Mutating a minibinder against a Streptomyces LysR family regulator

The binder covers a largely helical surface, bordered by loops, on a LysR family transcriptional regulator from Streptomyces. It is a 69-residue minibinder that meets this surface with its first and third helices. All structures and outcomes here come from computational prediction, not measurement.

Target sequence: MDLELRHLRILPAIAEAGSLTRAAAALMLSQPAMTTQLRRIEASFGQPLFERSARGLVPTRAGERVISHTRSAVTSPTGSAATASGRPTVRSP

Starting binder: SDSSREIDKMIINGIAILVQMVDRGSSKEEVEKIIERLQREMRRVATPDNKDKLRIFENFGRDMLESLE

Mutations are always in the binder. Each mutant is made from, and compared with, the parent sequence, meaning the best design so far.

1. Would ordering K9E/I11H/D23E give a better predicted binder? K9 grazes target D2, I11 packs against target L5, and D23 forms a salt bridge with target R65. Result: No, a far worse one, with no reliable binding pose. A polar histidine may suit the greasy L5 poorly, but three changes share the blame.

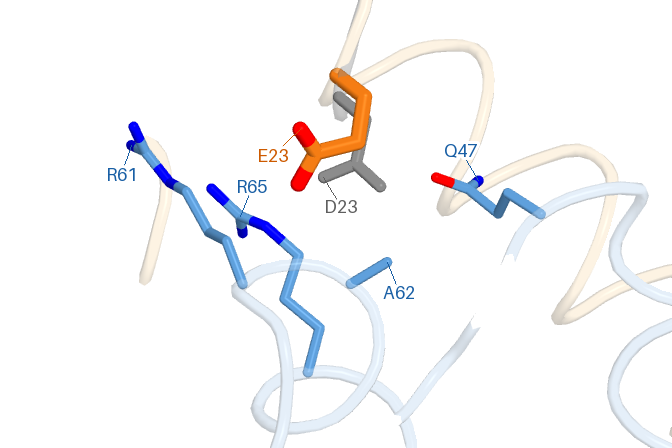
D23E beside target Q47, A62 and R65, with the old side chain gray, the new one orange and target residues blue. Here and below, any dashes link polar atoms that lie close in one sampled model; the discussion ignores those that don't recur across predictions.

2. What is the verdict on K9R/I56L/F60E? K9 brushes target D2, I56 rests on target L5 and A73, and F60 lies against target H69 and T70. Result: Unfavourable, with far weaker predicted binding. R9 finds no steady partner, L56 meets target S72 instead, and E60 keeps only H69. Replacing an aromatic ring with a charge probably sacrifices hydrophobic packing.

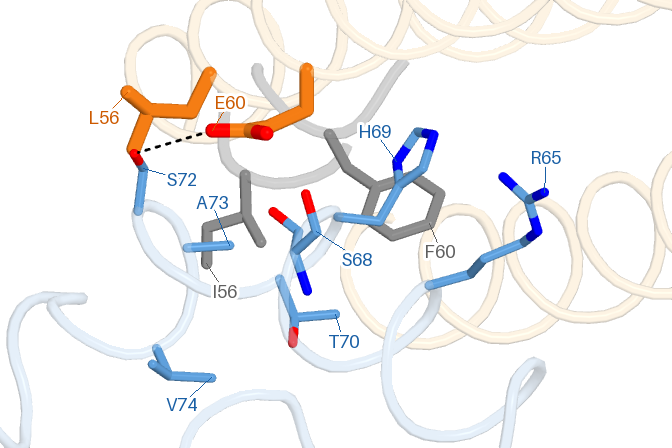
F60E and I56L near target H69, T70, S72 and A73.

3. Does Q20L/F60N reduce predicted affinity? Q20 hydrogen-bonds to the backbone of target F45, and F60 covers target H69 and T70. Result: Yes, computed affinity decreases. L20 has no lasting contact, while N60 hydrogen-bonds to target S72 and the H69 backbone. These bonds apparently cannot repay the loss of the ring and the Q20 bond.

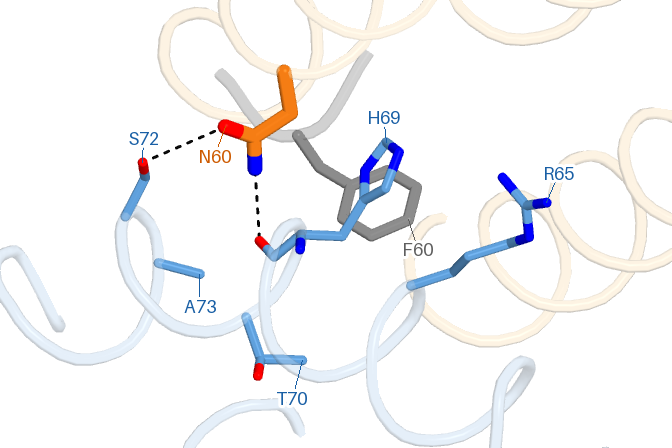
F60N near target H69, T70 and S72.

4. Is it correct to say that I12V/N59M outperforms the parent sequence? I12 sits against target L3, E4 and L5, while N59 has no steady partner. Result: Incorrect; it is predicted to underperform. M59 reaches target A73, but V12 retains only L3, and binder D8 loses its hydrogen bond to the target L5 backbone. A looser hold on this end of the target may be responsible, through either mutation.

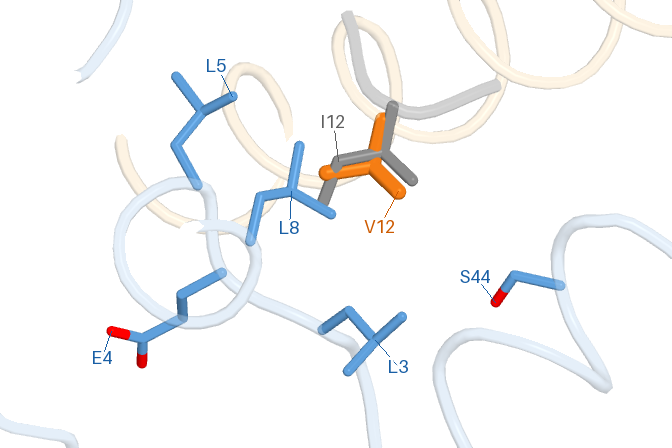
I12V beside target L3, E4, L5 and L8.

5. Is R5H/V22E worth making? R5 only skims target D2, and V22 leans on target R65. Result: Probably not; binding is predicted to fall. H5 packs against D2, and E22 forms a salt bridge with R65 while binder D23 loses its own. The new bridge seems merely to replace the old one.

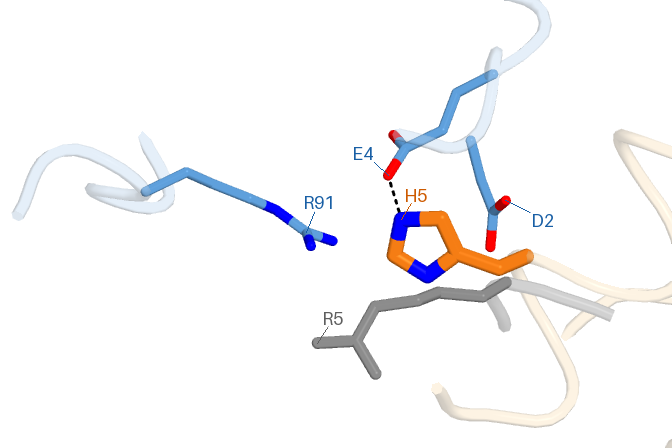
R5H near target D2, E4 and R91.

6. Would A16P/I56V/D63S make a better predicted binder? A16 touches target F45, I56 touches target L5 and A73, and D63 lies against target H69. Result: No, a worse one. P16 adds target S44, V56 keeps both partners, and S63 hydrogen-bonds to target H69 and S72, although binder I12 slips off L5. Proline lacks the backbone NH that a helix needs and may distort the first helix.

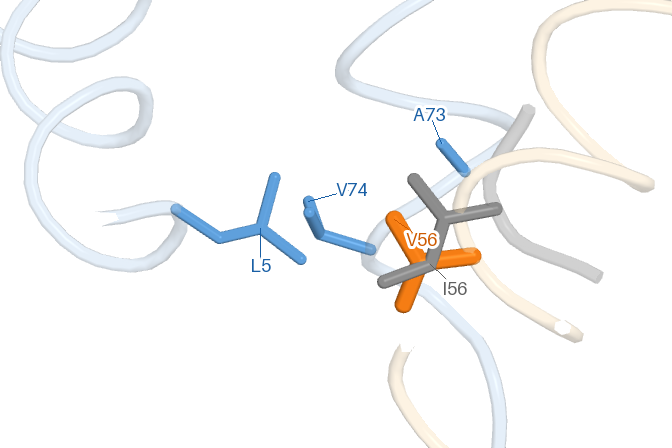
I56V beside target L5, A73 and V74.

7. How should A16G/V19S/Q20I be judged? A16 rests on target F45, V19 on target A62, and Q20 bonds to the F45 backbone. Result: Unfavourable, with weaker modelled binding. All three new residues merely graze the target. Glycine and serine offer less nonpolar surface, and isoleucine's side chain cannot hydrogen-bond, which probably loosens this stretch.

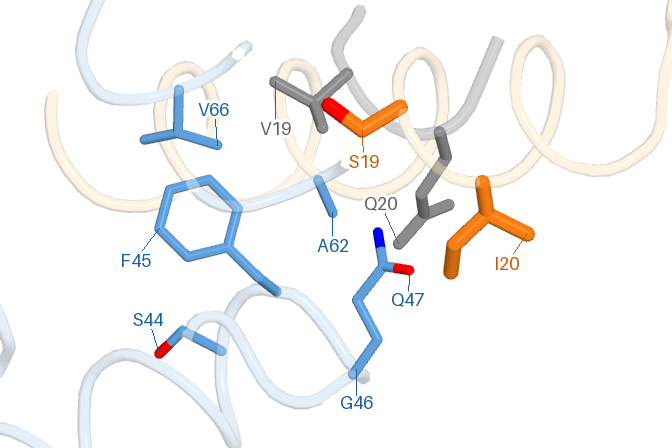
V19S and Q20I near target F45, Q47, A62 and V66.

8. Does D8M/F60T lower predicted affinity? D8 packs against target L5 and bonds to its backbone, close to the like charge of target E4; F60 covers target H69 and T70. Result: Yes, computed affinity drops sharply, and no dependable pose emerges. Losing a hydrogen-bonding side chain on one helix and a ring on the other may outweigh any relief from repulsion.

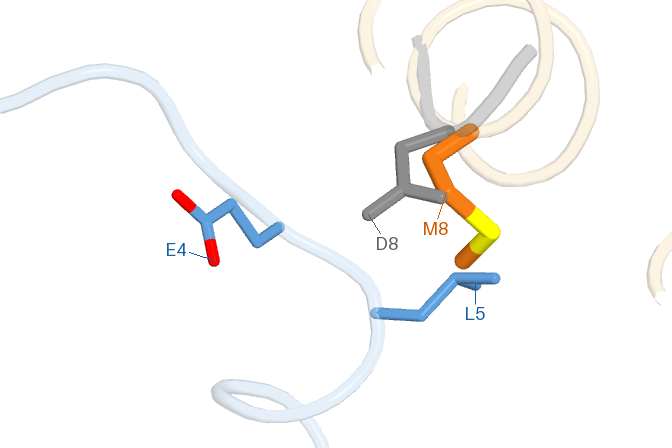
D8M laid onto the parent's pose, beside target E4 and L5.

9. Is it correct that A16I/I56T/D63N beats the parent sequence? A16 contacts target F45, I56 target L5 and A73, and D63 target H69. Result: Incorrect; it is predicted to do far worse. I16 adds target S44, but N63 hardly reaches H69, and both T56 and binder D8 let go of L5. Uncovering that leucine is a plausible cost.

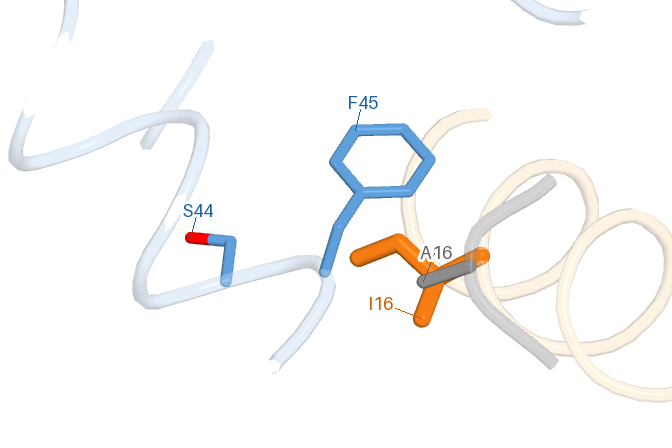
A16I beside target S44 and F45.

10. Is I11V/F60A/D63H worth trying? I11 meets target L5, F60 meets target H69 and T70, and D63 also meets H69. Result: Probably not; weaker binding is expected. V11 keeps L5, A60 keeps only H69, and H63 hydrogen-bonds to H69 and touches target S68. The histidine seemingly cannot compensate for trimming two hydrophobic side chains.

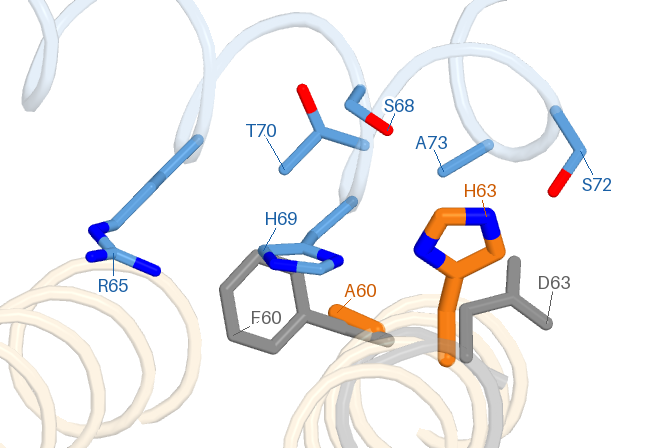
D63H and F60A near target S68, H69 and T70.

11. Would ordering D8N/D63E yield a better predicted binder? D8 holds target L5 by packing and a bond to its backbone, near the acidic target E4; D63 rests on target H69. Result: No, a worse one. E63 stays on H69, but N8 leaves L5 and only brushes E4. Removing the charge appears insufficient when the L5 contact goes too.

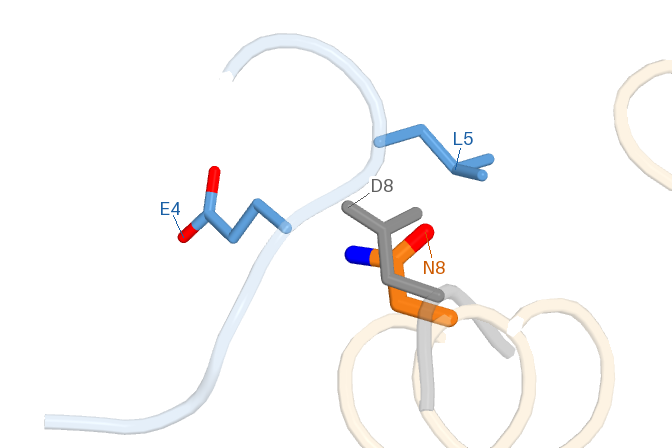
D8N beside target E4 and L5.

12. What is the verdict on K9F/I11K/S67E? K9 grazes target D2, I11 packs against target L5, and S67 just reaches target H69. Result: Strongly unfavourable for predicted binding, with no trustworthy pose. A charged lysine facing the nonpolar L5 is a likely contributor, though it is not tested alone.

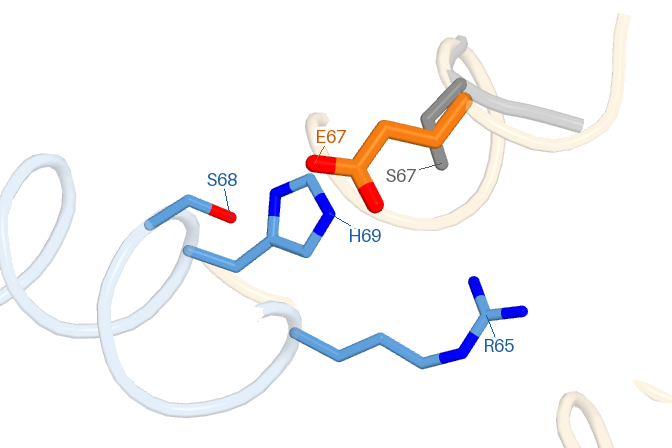
S67E laid onto the parent's pose, near target R65, S68 and H69.

13. Does I12V/Q20R/D23G reduce predicted affinity? I12 contacts target L3, E4 and L5, Q20 bonds to the target F45 backbone, and D23 pairs with target R65. Result: No, computed affinity rises greatly, and this mutant becomes the parent sequence. The pose shifts: V12 keeps those partners and adds target L8, while R20 bonds to the target S44 backbone and packs against target F45 and G46. G23 gives up the salt bridge, and binder V19 moves from target A62 to Q47. Binder D8 is no longer close to E4 but loses its bond to L5. Since I12V also appears in the weaker mutant 4, the benefit probably depends on the accompanying changes and the new seating.

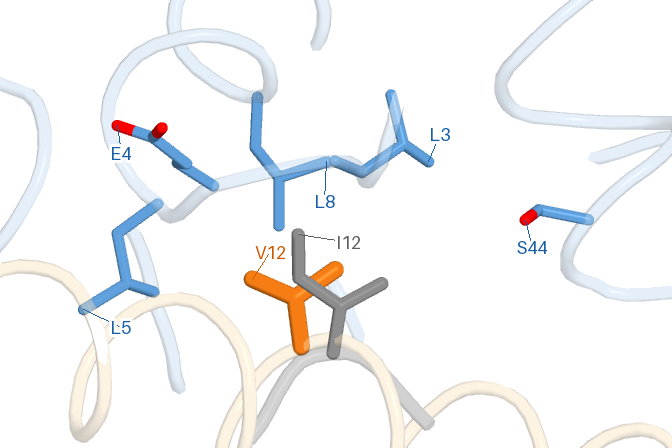
I12V among target L3, E4, L5 and L8.

14. Is it correct to say that F60N/D63A/S67K outperforms this parent sequence? F60 now packs against target R65, V66 and H69, D63 salt-bridges to R65 and hydrogen-bonds to H69, and S67 hydrogen-bonds to R65. Result: Incorrect; it is predicted to fall far short, without a credible pose. Removing the ring and the acid while putting a positive charge near R65 probably undoes the third helix's grip.

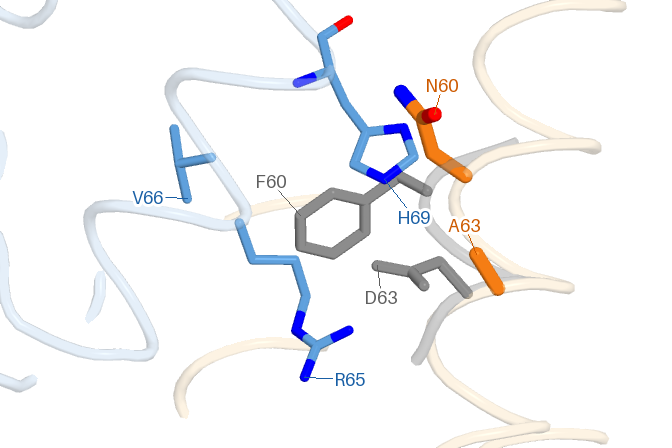
F60N and D63A laid onto the parent's pose, near target R65, V66 and H69.

15. Is D8S/I15L worth making? D8 packs against target L5, and I15 against target F45. Result: Probably, yes. A gain in binding is predicted, and both mutations join the parent sequence. S8 restores the hydrogen bond to the L5 backbone, L15 stays on F45, and binder R5 now rests on target E4. Serine may help by bonding without a negative charge near E4, though leucine could also contribute.

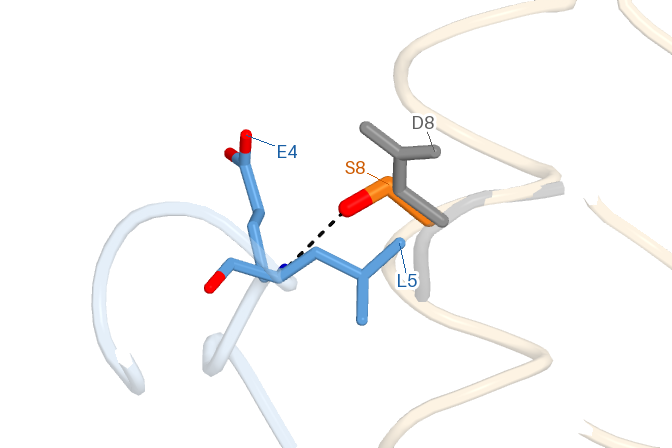
D8S beside target E4 and L5.

16. Would S8D/V12I give a better predicted binder? S8 bonds to the target L5 backbone, and V12 nestles among target L3, E4, L5 and L8. Result: No, a far worse one. D8 keeps the bond but sits close to the like-charged E4, and I12 exchanges L8 for target F45. Binder K9 also loses E4, and binder R20 loses target G46. Repulsion, a poorer fit for the larger isoleucine, or both could explain this.

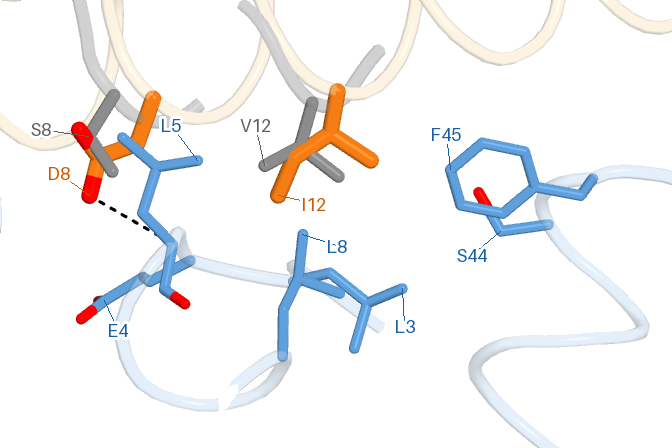
V12I and S8D near target E4, L5, L8 and F45.

17. How does S4A/V19T fare? S4 has no steady partner, and V19 packs against target F45 and Q47. Result: Neutral, with predicted binding about the same, so the parent sequence stays. A4 makes no steady contact either, while T19 keeps both partners and bonds through its backbone to Q47. Threonine's valine-like shape probably preserves the fit.

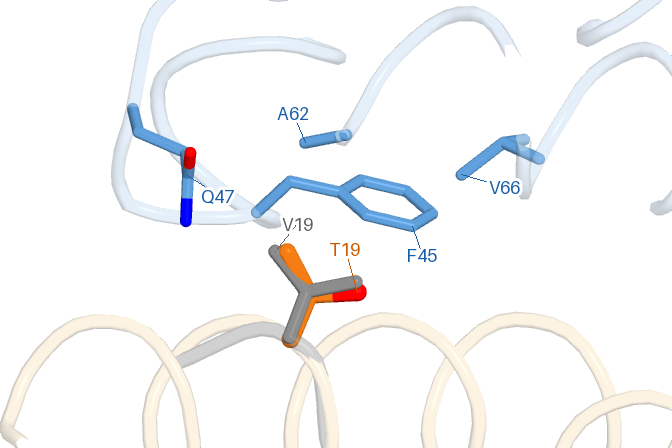
V19T near target F45, Q47, A62 and V66.

The best design is mutant 15, carrying D8S/I12V/I15L/Q20R/D23G. It has a confidently modelled interface and is predicted to bind far better than the starting binder.

Final binder: SDSSREISKMIVNGLAILVRMVGRGSSKEEVEKIIERLQREMRRVATPDNKDKLRIFENFGRDMLESLE

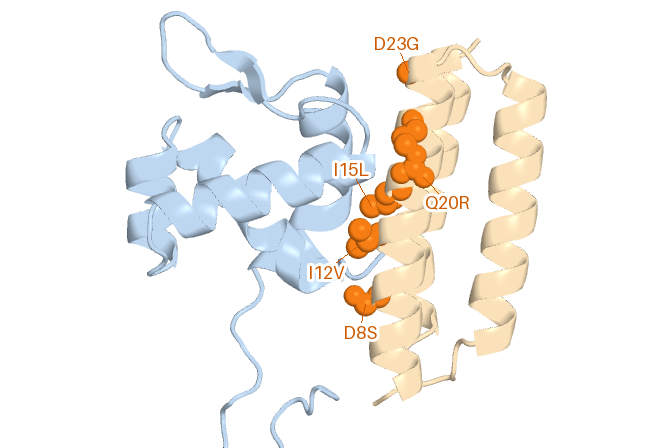
The whole final complex, with the target pale blue, the binder pale orange and side chains that differ from the start as orange spheres.

What does this target want from a binder? Every mutant combines changes, so preferences at single positions remain inferences. Around target L3, E4, L5 and L8, the predictions favor a small, neutral hydrogen-bonding residue at binder position 8 (serine), a hydrophobic one at 11 (isoleucine) and, in the shifted pose, a compact valine at 12. Binder R5 complements the charge of E4.

Around target F45, they favor leucine at 15, a small alanine at 16, valine or threonine at 19, and arginine at 20, long and polar enough to reach the target backbone. The salt bridge from position 23 can be given up. Around target R65, V66 and H69, they favor an aromatic ring at 60 and aspartate at 63, as every mutant replacing either does worse.

The predictions argue against an acid at 8 near target E4, polar or charged residues at 11, proline or glycine at 16, and aliphatic residues at 20. They also caution against trading hydrophobic packing for extra hydrogen bonds or salt bridges.